Minibinder against a Microgenomates lytic transglycosylase: mutant notes

The target is the catalytic domain of a lytic transglycosylase from the Microgenomates group, possibly one domain of a longer protein. Enzymes of this family cleave the glycan strands of bacterial peptidoglycan. The binder is a 93-residue minibinder. All structures here are computed models, and whether a change helps, hurts or leaves binding alone was likewise judged by calculation, not by experiment.

Target sequence: MSATKEATEAVIPEYNCPLPVEVNWEDLGDYTKWPNVRSWCELIQNECINEYQNLDINLVAAVMMIESGGDPNAISKKYATGLMQVMPDFTMPGRPSQKELLNPVFNLEYGCGILSDKINDWGSVKDGLWAYYGTASYYADYADPVLSKLDSIKAAYP

Starting binder sequence: MEAKELLKELKKEVEEIKKKLEEANAKGEKVPSEEINEVFDFVKEIKSMKQTEEEKKELRRLYKIFIENLHENGEDPAEYEGAYLFDDNGGKI

Folding the sequences together gives this model.
């Protein structure tokens, strides 16, 4: 079968990912990052969707797009780390090490756990996203942009 | 249970501080940071108590309203330690 790590435009993976390979990436913007996010689809399914009933694969893809553009080595100026931009132990009590968070399997499992908990705790996807980013923020800082990406994915793949 | 009565008081204080924030904002003035911190401290106190799941949800609801009131009236919640009370599982700010 096709490689699961990275798919070229000419290769259609047999894994049934809800982000179809035929989506026109121009319509979603940022042509260099959506293929990276798409390449994580199987891992998103396994670590997030199979584990958490309140998560949607397109939602997690939209979060990943905003957070890292699919780069497992992304580190922000405030040390948010990896695919889901999780804060490491030296910035927040009870968090995993940065080394652990650079592992994409661990990062997705942990980050999706946080996202799932926030959606449950705050009673909606929008408020969960708000709390995932930080409760000091405006909706426009994060929750609204993520939901806009989710809408774009859904419009491209009805 | 024991948190239930404090939540009723918190709701009243959130409503009262909203009025103060709106009045000060209309005059180009600010509510003293000590008064804003008093509301955050009350949230922190209730958060530390034994709570039912319903009470936890009410606390988060009131907290969100308070944060929204700060934003709407030109305050920056990020300047207050209490704006991070629920950021123990996430956050990129």
């Amino acid at each position: 079968m096709s490689a699961t790590k990275e798919a070229t435009e000419a290769v259609i993976p047999e894994y049934n990912c809800p982000l179809p390979v035929e989506v026109n990436w121009e319509d979603l913007g940022d042509y260099t990052k959506w293929p990276n996010v798409r390449s994580w689809c199987e891992l998103i399914q396994n670590e997030c969707i199979n584990e958490y009933q309140n998560l949607d694969i397109n939602l997690v893809a939209a979060v990943m797009m905003i957070e890292s553009g699919g780069d497992p080595n992304a580190i922000s100026k405030k040390y948010a780390t990896g695919l889901m931009q999780v804060m490491p132990d030296f910035t927040m009590p009870g968090r995993p090490s940065q080394k652990e968070l650079l592992n994409p399997v661990f990062n997705l499992e942990y980050g999706c756990g946080i996202l799932s908990d926030k959606i449950n705790d705050w009673g909606s996807v929008k408020d969960g996203l708000w709390a995932y980013y930080g409760t000091a923020s405006y909706y426009a800082d994060y929750a609204d942009p993520v939901l806009s990406k989710l809408d774009s994915i859904k419009a491209a793949y009805p | 249970m024991e948190a239930k009565e404090l939540l009723k008081e918190l709701k009243k204080e959130v409503e009262e501080i909203k009025k103060k924030l709106e009045e000060a904002n209309a005059k180009g003035e600010k509510v003293p940071s000590e008064e804003i911190n008093e509301v955050f401290d009350f949230v922190k106190e209730i958060k530390s108590m034994k709570q039912t799941e319903e009470e936890k949800k009410e606390l988060r609801r009131l907290y969100k309203i308070f944060i929204e009131n700060l934003h709407e009236n030109g305050e920056d919640p990020a300047e207050y330690e209490g704006a991070y009370l629920f950021d123990d599982n996430g956050g990129k700010i």

The target site combines helices and loops. It is rich in aromatic residues (W122, W130, Y132, Y133, Y138, Y139), has acidic residues at E67 and D127, and includes a stretch of small and polar residues from G134 to S137. The binder meets it with its third helix, including R60, Y63, K64, I67 and H71, and with the loop that runs from P77 to the C-terminus at position 93. Each mutant below is compared with the incumbent, meaning the best design up to that point; at first this is the starting binder.

The first mutant is E68->L, on the third helix. In the starting binder, E68 makes only marginal contact with the target's Y139. Predicted affinity rises, and E68->L becomes part of the incumbent. L68 now rests against Y139, although D87 loses a hydrogen bond to the target's T135 and K92 loses one to Y133. A likely reason is that a nonpolar side chain suits an aromatic neighbor better than a charged one does.

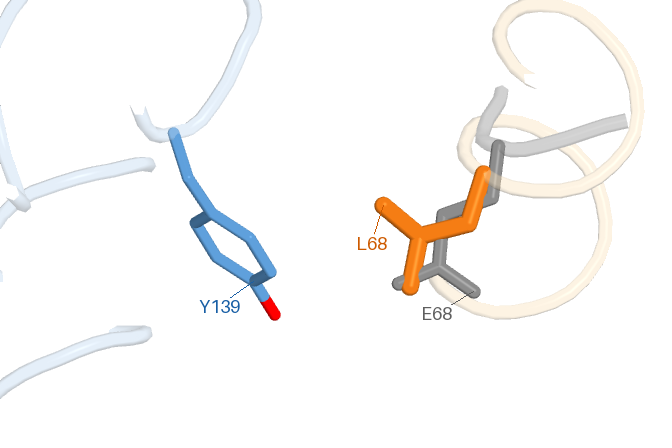
Close-up of E68->L, with the old side chain in gray, the new one in orange and the target's Y139 in blue. These views use one predicted model apiece and draw its polar contacts as dashes; only those that persist from model to model count as bonds in the text.

The next mutant carries I67->F, one turn of thought away from the last change but on the same helix. I67 sits against the target's W130. The change is strongly disfavored by the calculation, and the incumbent stays. F67 keeps W130 and adds contacts with T135 and A136, but the binder's H71 loses its hydrogen bonds to the backbone of A136 and S137. The larger ring probably crowds its surroundings, costing more than its extra contacts return.

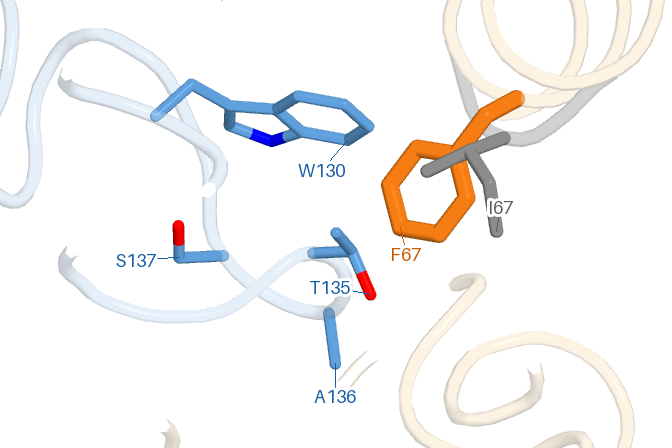
Close-up of I67->F with the target's W130, T135, A136 and S137.

Y63->G + N89->Y + I93->V changes one helix residue and two loop residues. Y63 lies against the target's W122 and T135; the N89 side chain hydrogen-bonds to R95 and to the backbone of Y132; I93 covers Y133, G134, A136 and S137, and its backbone hydrogen-bonds to the target's K78. This is a poorer predicted binder, so the incumbent is unchanged. G63 touches nothing steadily, and Y89 and V93 keep only marginal contacts. The loss of nonpolar surface may explain the result, but the three changes cannot be separated here.

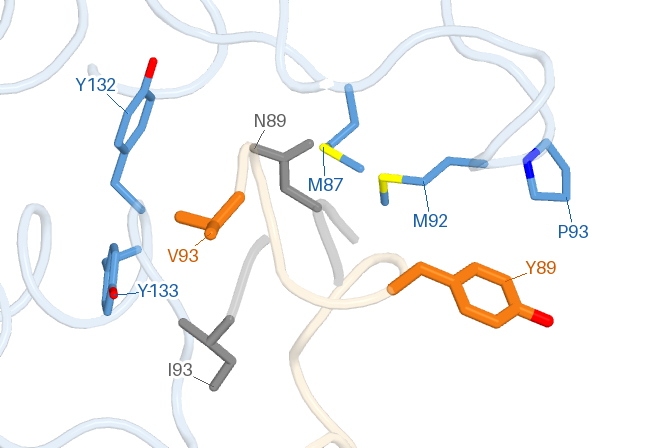
Close-up of N89->Y and I93->V, the old binder laid onto the new pose, with the target's M87, M92, P93, Y132 and Y133.

K92->G removes a loop lysine that forms a salt bridge with the target's E67, hydrogen-bonds to the backbone of Q85 and contacts M87 and Y133. Predicted affinity holds about level, and the change is not carried forward. G92 has only slight contact with A80 and Q85, yet D87 gains hydrogen bonds to T135. Those gains may offset the lost charge pair.

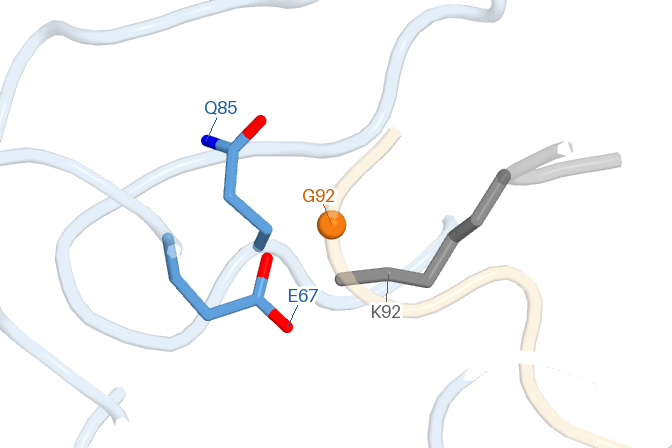
Close-up of K92->G, the old binder laid onto the new pose, with the target's E67 and Q85.

R60->P falls on the third helix, where the R60 side chain hydrogen-bonds to the backbone of D121 and lies against D121 and W122. Predicted affinity falls sharply, and the incumbent stays. P60 still touches W122 but loses D121. Proline also fits poorly within a helix, so both the lost polar contact and strain in the helix are plausible causes.

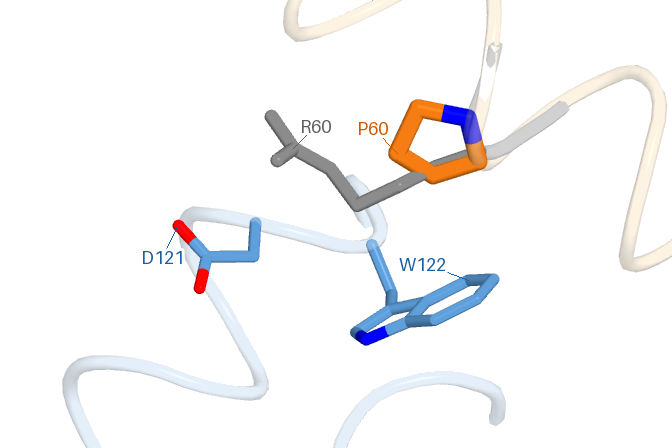
Close-up of R60->P with the target's D121 and W122.

R60->E + K64->R + A83->R changes charge at three places. R60 has the D121 and W122 contacts just described; K64 forms a salt bridge with D127 and contacts W122 and W130; A83 sits on A136, with its backbone hydrogen-bonded to T135. The combination is far poorer as a predicted binder and is dropped. The whole pose shifts: E60 loses steady contact, R64 keeps only W130, and R83 merely grazes Y138. Placing a negative charge near D121 is probably unfavorable, but the share owed to each change is unknown.

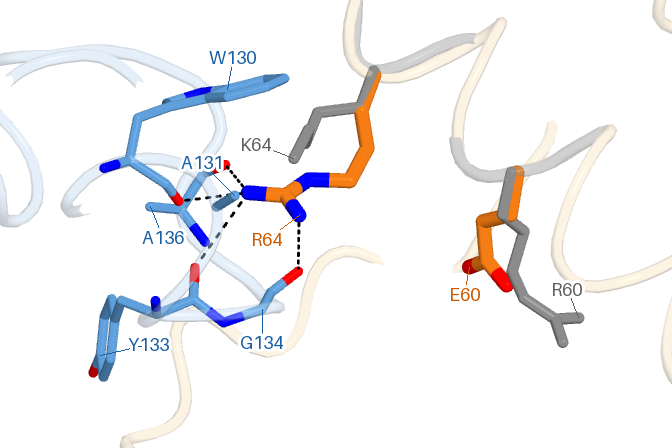
Close-up of K64->R and R60->E, the old binder laid onto the new pose, with the target's W130, A131, Y133, G134 and A136.

G91->L puts a larger nonpolar residue in the loop, where G91 only brushes the target's K78 and M87. The calculation sees essentially no difference, and the incumbent is kept. L91 finds no steady partner, while N89 loses its hydrogen bond to the backbone of Y132. A nonpolar side chain without a partner would be expected to add little.

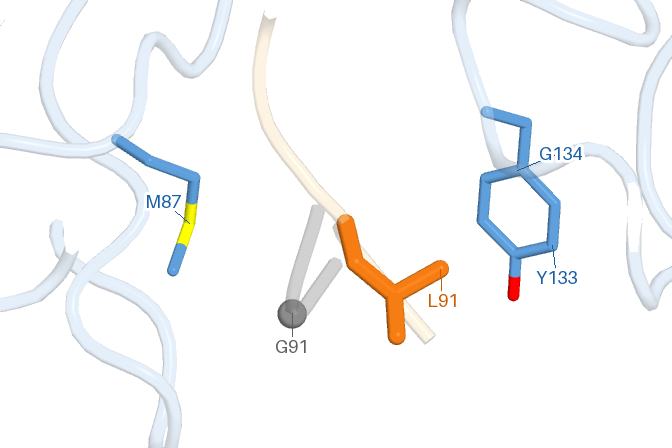
Close-up of G91->L with the target's M87, Y133 and G134.

A78->E + K92->G + I93->R reworks the loop. A78 scarcely meets A136, K92 holds the salt bridge with E67, and I93 covers Y133, G134, A136 and S137. The combination is favored by the calculation, and all three changes join E68->L in the incumbent. In a shifted pose, R93 forms its own salt bridge with E67 and contacts Q85, Y132 and Y133, while E78 still scarcely meets A136. The arginine may take over the charge pairing that K92 gave up. K92->G alone was neutral, so the gain seems to need at least one of the other changes, though which one is not isolated.

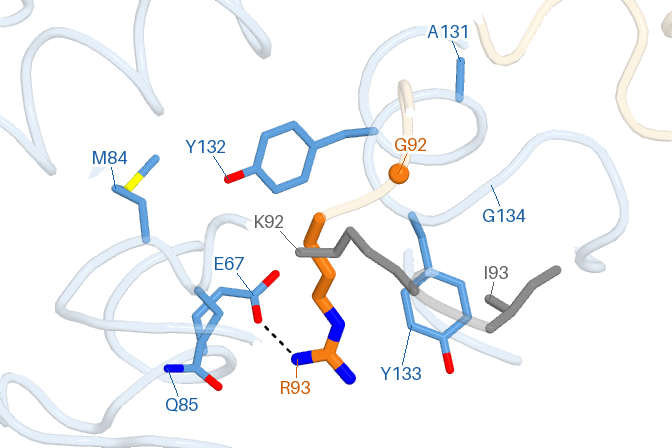
Close-up of I93->R and K92->G, the old binder laid onto the new pose, with the target's E67, M84, Q85, A131, Y132, Y133 and G134.

L68->I + P77->D + G91->F starts from this updated incumbent. L68 contacts Y138 and Y139, P77 sits on A136, and G91 grazes R95 and K118. Predicted affinity drops by a wide margin, and the mutant is set aside. I68 keeps only Y139 and D77 scarcely reaches A136. F91 gains G134, A136 and S137, but H71 loses its contacts with S137. A charged aspartate is a weak match for nonpolar A136, though the contacts do not show which change does the harm.

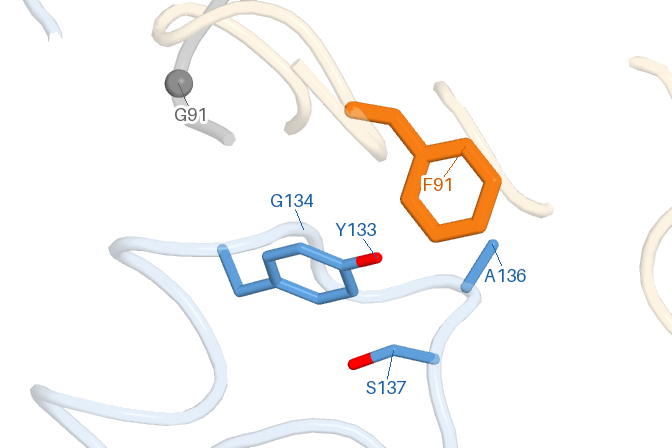
Close-up of G91->F, the old binder laid onto the new pose, with the target's Y133, G134, A136 and S137.

Y63->Q + L68->F + E72->D changes three residues on the third helix. Y63 lies on W122, L68 on Y138 and Y139, and E72 on Y138. The predicted result is a near tie, and the incumbent remains. Q63 loses W122, but F68 adds W130 to its two tyrosines, D72 hydrogen-bonds to Y138, and K64 gains a hydrogen bond to Y139. New aromatic and polar contacts may balance the lost one.

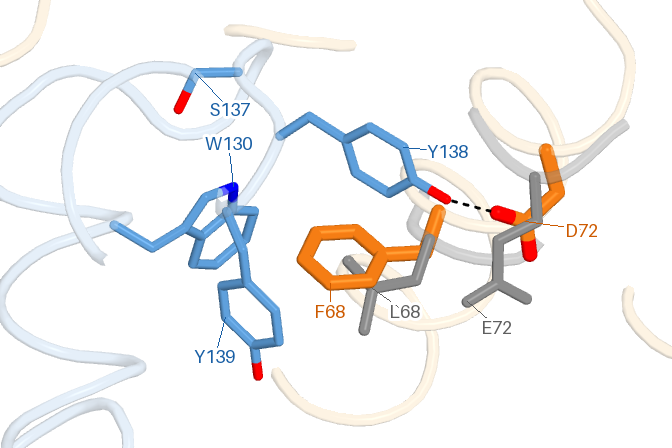
Close-up of L68->F and E72->D with the target's W130, S137, Y138 and Y139.

R60->A + K64->L + G90->A removes two positive charges from the helix and adds a methyl group in the loop. R60 contacts D121 and W122; K64 pairs with D127 and contacts W122 and W130; the backbone of G90 hydrogen-bonds to R95. The mutant is heavily disfavored by the calculation, and nothing is carried forward. A60 keeps W122 only, and A90 keeps its hydrogen bond. L64 still covers D127 and both tryptophans, but cannot form a salt bridge. That lost charge pair is a likely contributor, alongside the loss at position 60.

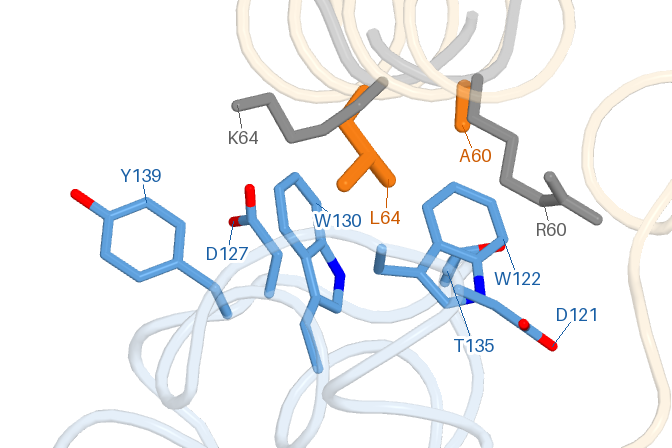
Close-up of K64->L and R60->A with the target's D121, W122, D127, W130, T135 and Y139.

L68->F is now made alone, replacing a leucine that contacts Y138 and Y139. Predicted affinity is again about unchanged, and L68 stays in the incumbent. F68 adds W130, and both K64 and E72 gain a hydrogen bond to a target tyrosine. Both side chains are nonpolar, which may be why the site accepts either; why the added contacts bring no gain is unclear.

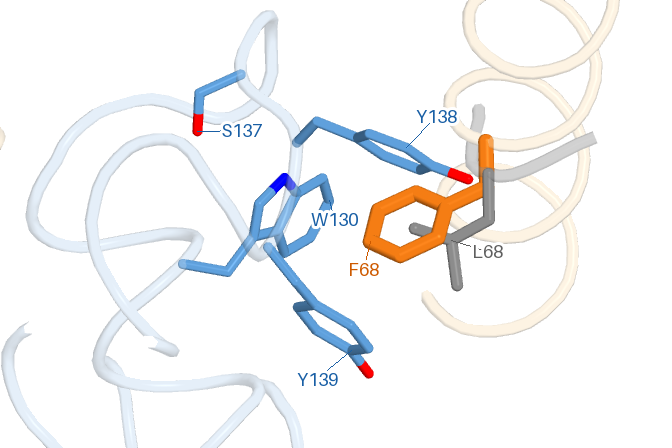
Close-up of L68->F with the target's W130, S137, Y138 and Y139.

N89->Y is also made alone. In this incumbent, N89 only skims M92 and R95. The change makes no clear difference to predicted affinity, and the incumbent stands. Y89 only skims M92 and P93, so one marginal contact replaces another.

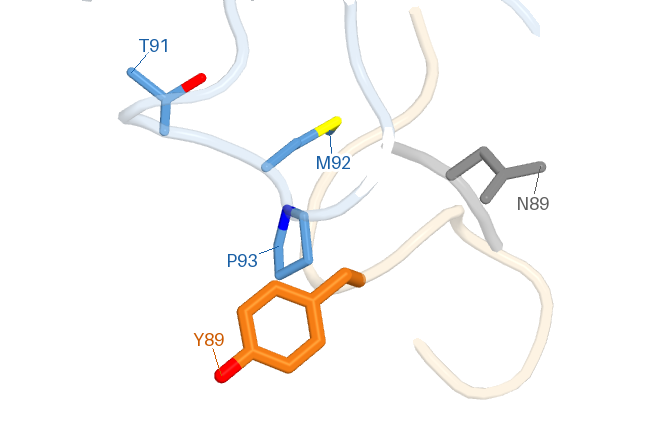
Close-up of N89->Y, the old binder laid onto the new pose, with the target's T91, M92 and P93.

K64->V + E72->A + D87->S shortens three side chains. K64 pairs with D127 and contacts W122 and W130, E72 lies on Y138, and D87 hydrogen-bonds to T135 through both its side chain and its backbone. Predicted affinity decreases greatly, and the incumbent is retained. V64 keeps the tryptophans but loses D127, A72 touches nothing steadily, and S87 only grazes T135. Lost charge and hydrogen bonding fit the result, without showing which change matters most.

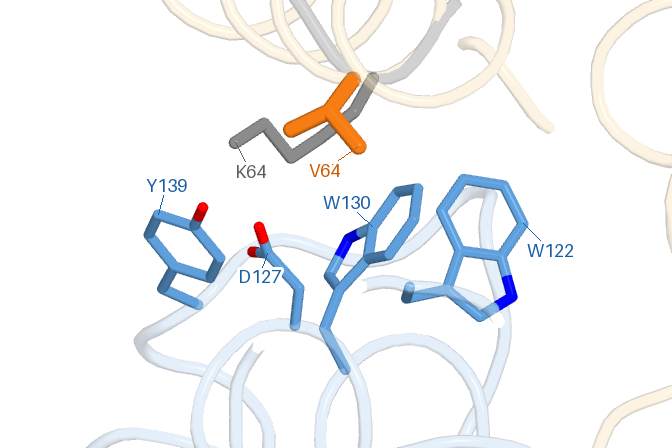
Close-up of K64->V with the target's W122, D127, W130 and Y139.

H71->Y + G91->F + R93->N combines a helix change with two in the loop. H71 hydrogen-bonds to the backbone of A136, S137 and Y138; G91 grazes R95 and K118; R93 holds the salt bridge with E67 and contacts Q85, Y132 and Y133. This is a much poorer predicted binder, and the incumbent is unchanged. Y71 reproduces the H71 contacts, F91 barely meets M87 and Y133, and N93 keeps only E67. Uncharged asparagine cannot replace the salt bridge, a plausible but unisolated cause.

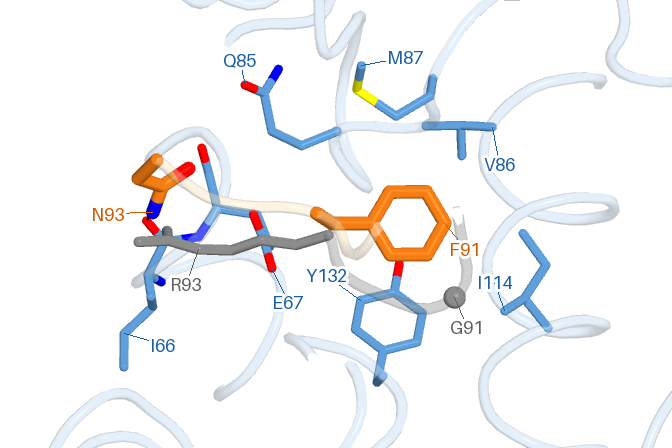
Close-up of R93->N and G91->F, the old binder laid onto the new pose, with the target's I66, E67, Q85, V86, M87, I114 and Y132.

The best design overall therefore carries E68->L + A78->E + K92->G + I93->R, and its predicted affinity is far above that of the starting binder.

Final binder sequence: MEAKELLKELKKEVEEIKKKLEEANAKGEKVPSEEINEVFDFVKEIKSMKQTEEEKKELRRLYKIFILNLHENGEDPEEYEGAYLFDDNGGGR

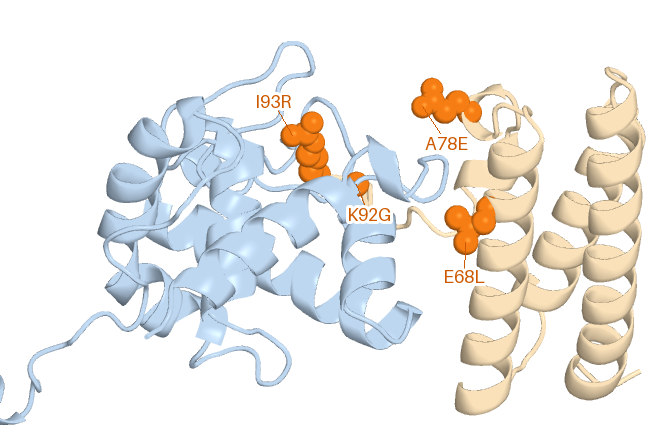
The whole final complex, target in pale blue and binder in pale orange, with the side chains that differ from the start as orange spheres.

For this target, the predictions favor a third helix that offers positive charge beside nonpolar surface. Position 60 favors arginine near D121 and W122: proline alone is strongly disfavored, and glutamate and alanine appear only in poor combinations. Position 64 favors lysine, which pairs with D127 between two tryptophans; arginine, leucine and valine all occur in much poorer mutants, though never alone. Position 67 favors isoleucine over the bulkier phenylalanine, and position 68 favors a nonpolar side chain, with leucine and phenylalanine about equal. Y63 looks less critical, since glutamine is tolerated in one combination.

In the loop, arginine at position 93 is the best-supported partner for E67, and once it is there glycine at 92 is acceptable. H71 and D87 supply hydrogen bonds to the 135–138 stretch and are best kept, although their own changes were never tested alone. Position 89 tolerates tyrosine, and leucine at 91 brought nothing in the earlier incumbent; phenylalanine at 91 appears only in poor combinations. The main things to avoid are losing the positive charges that face D127 and E67, breaking the helix at position 60, and adding bulk at position 67.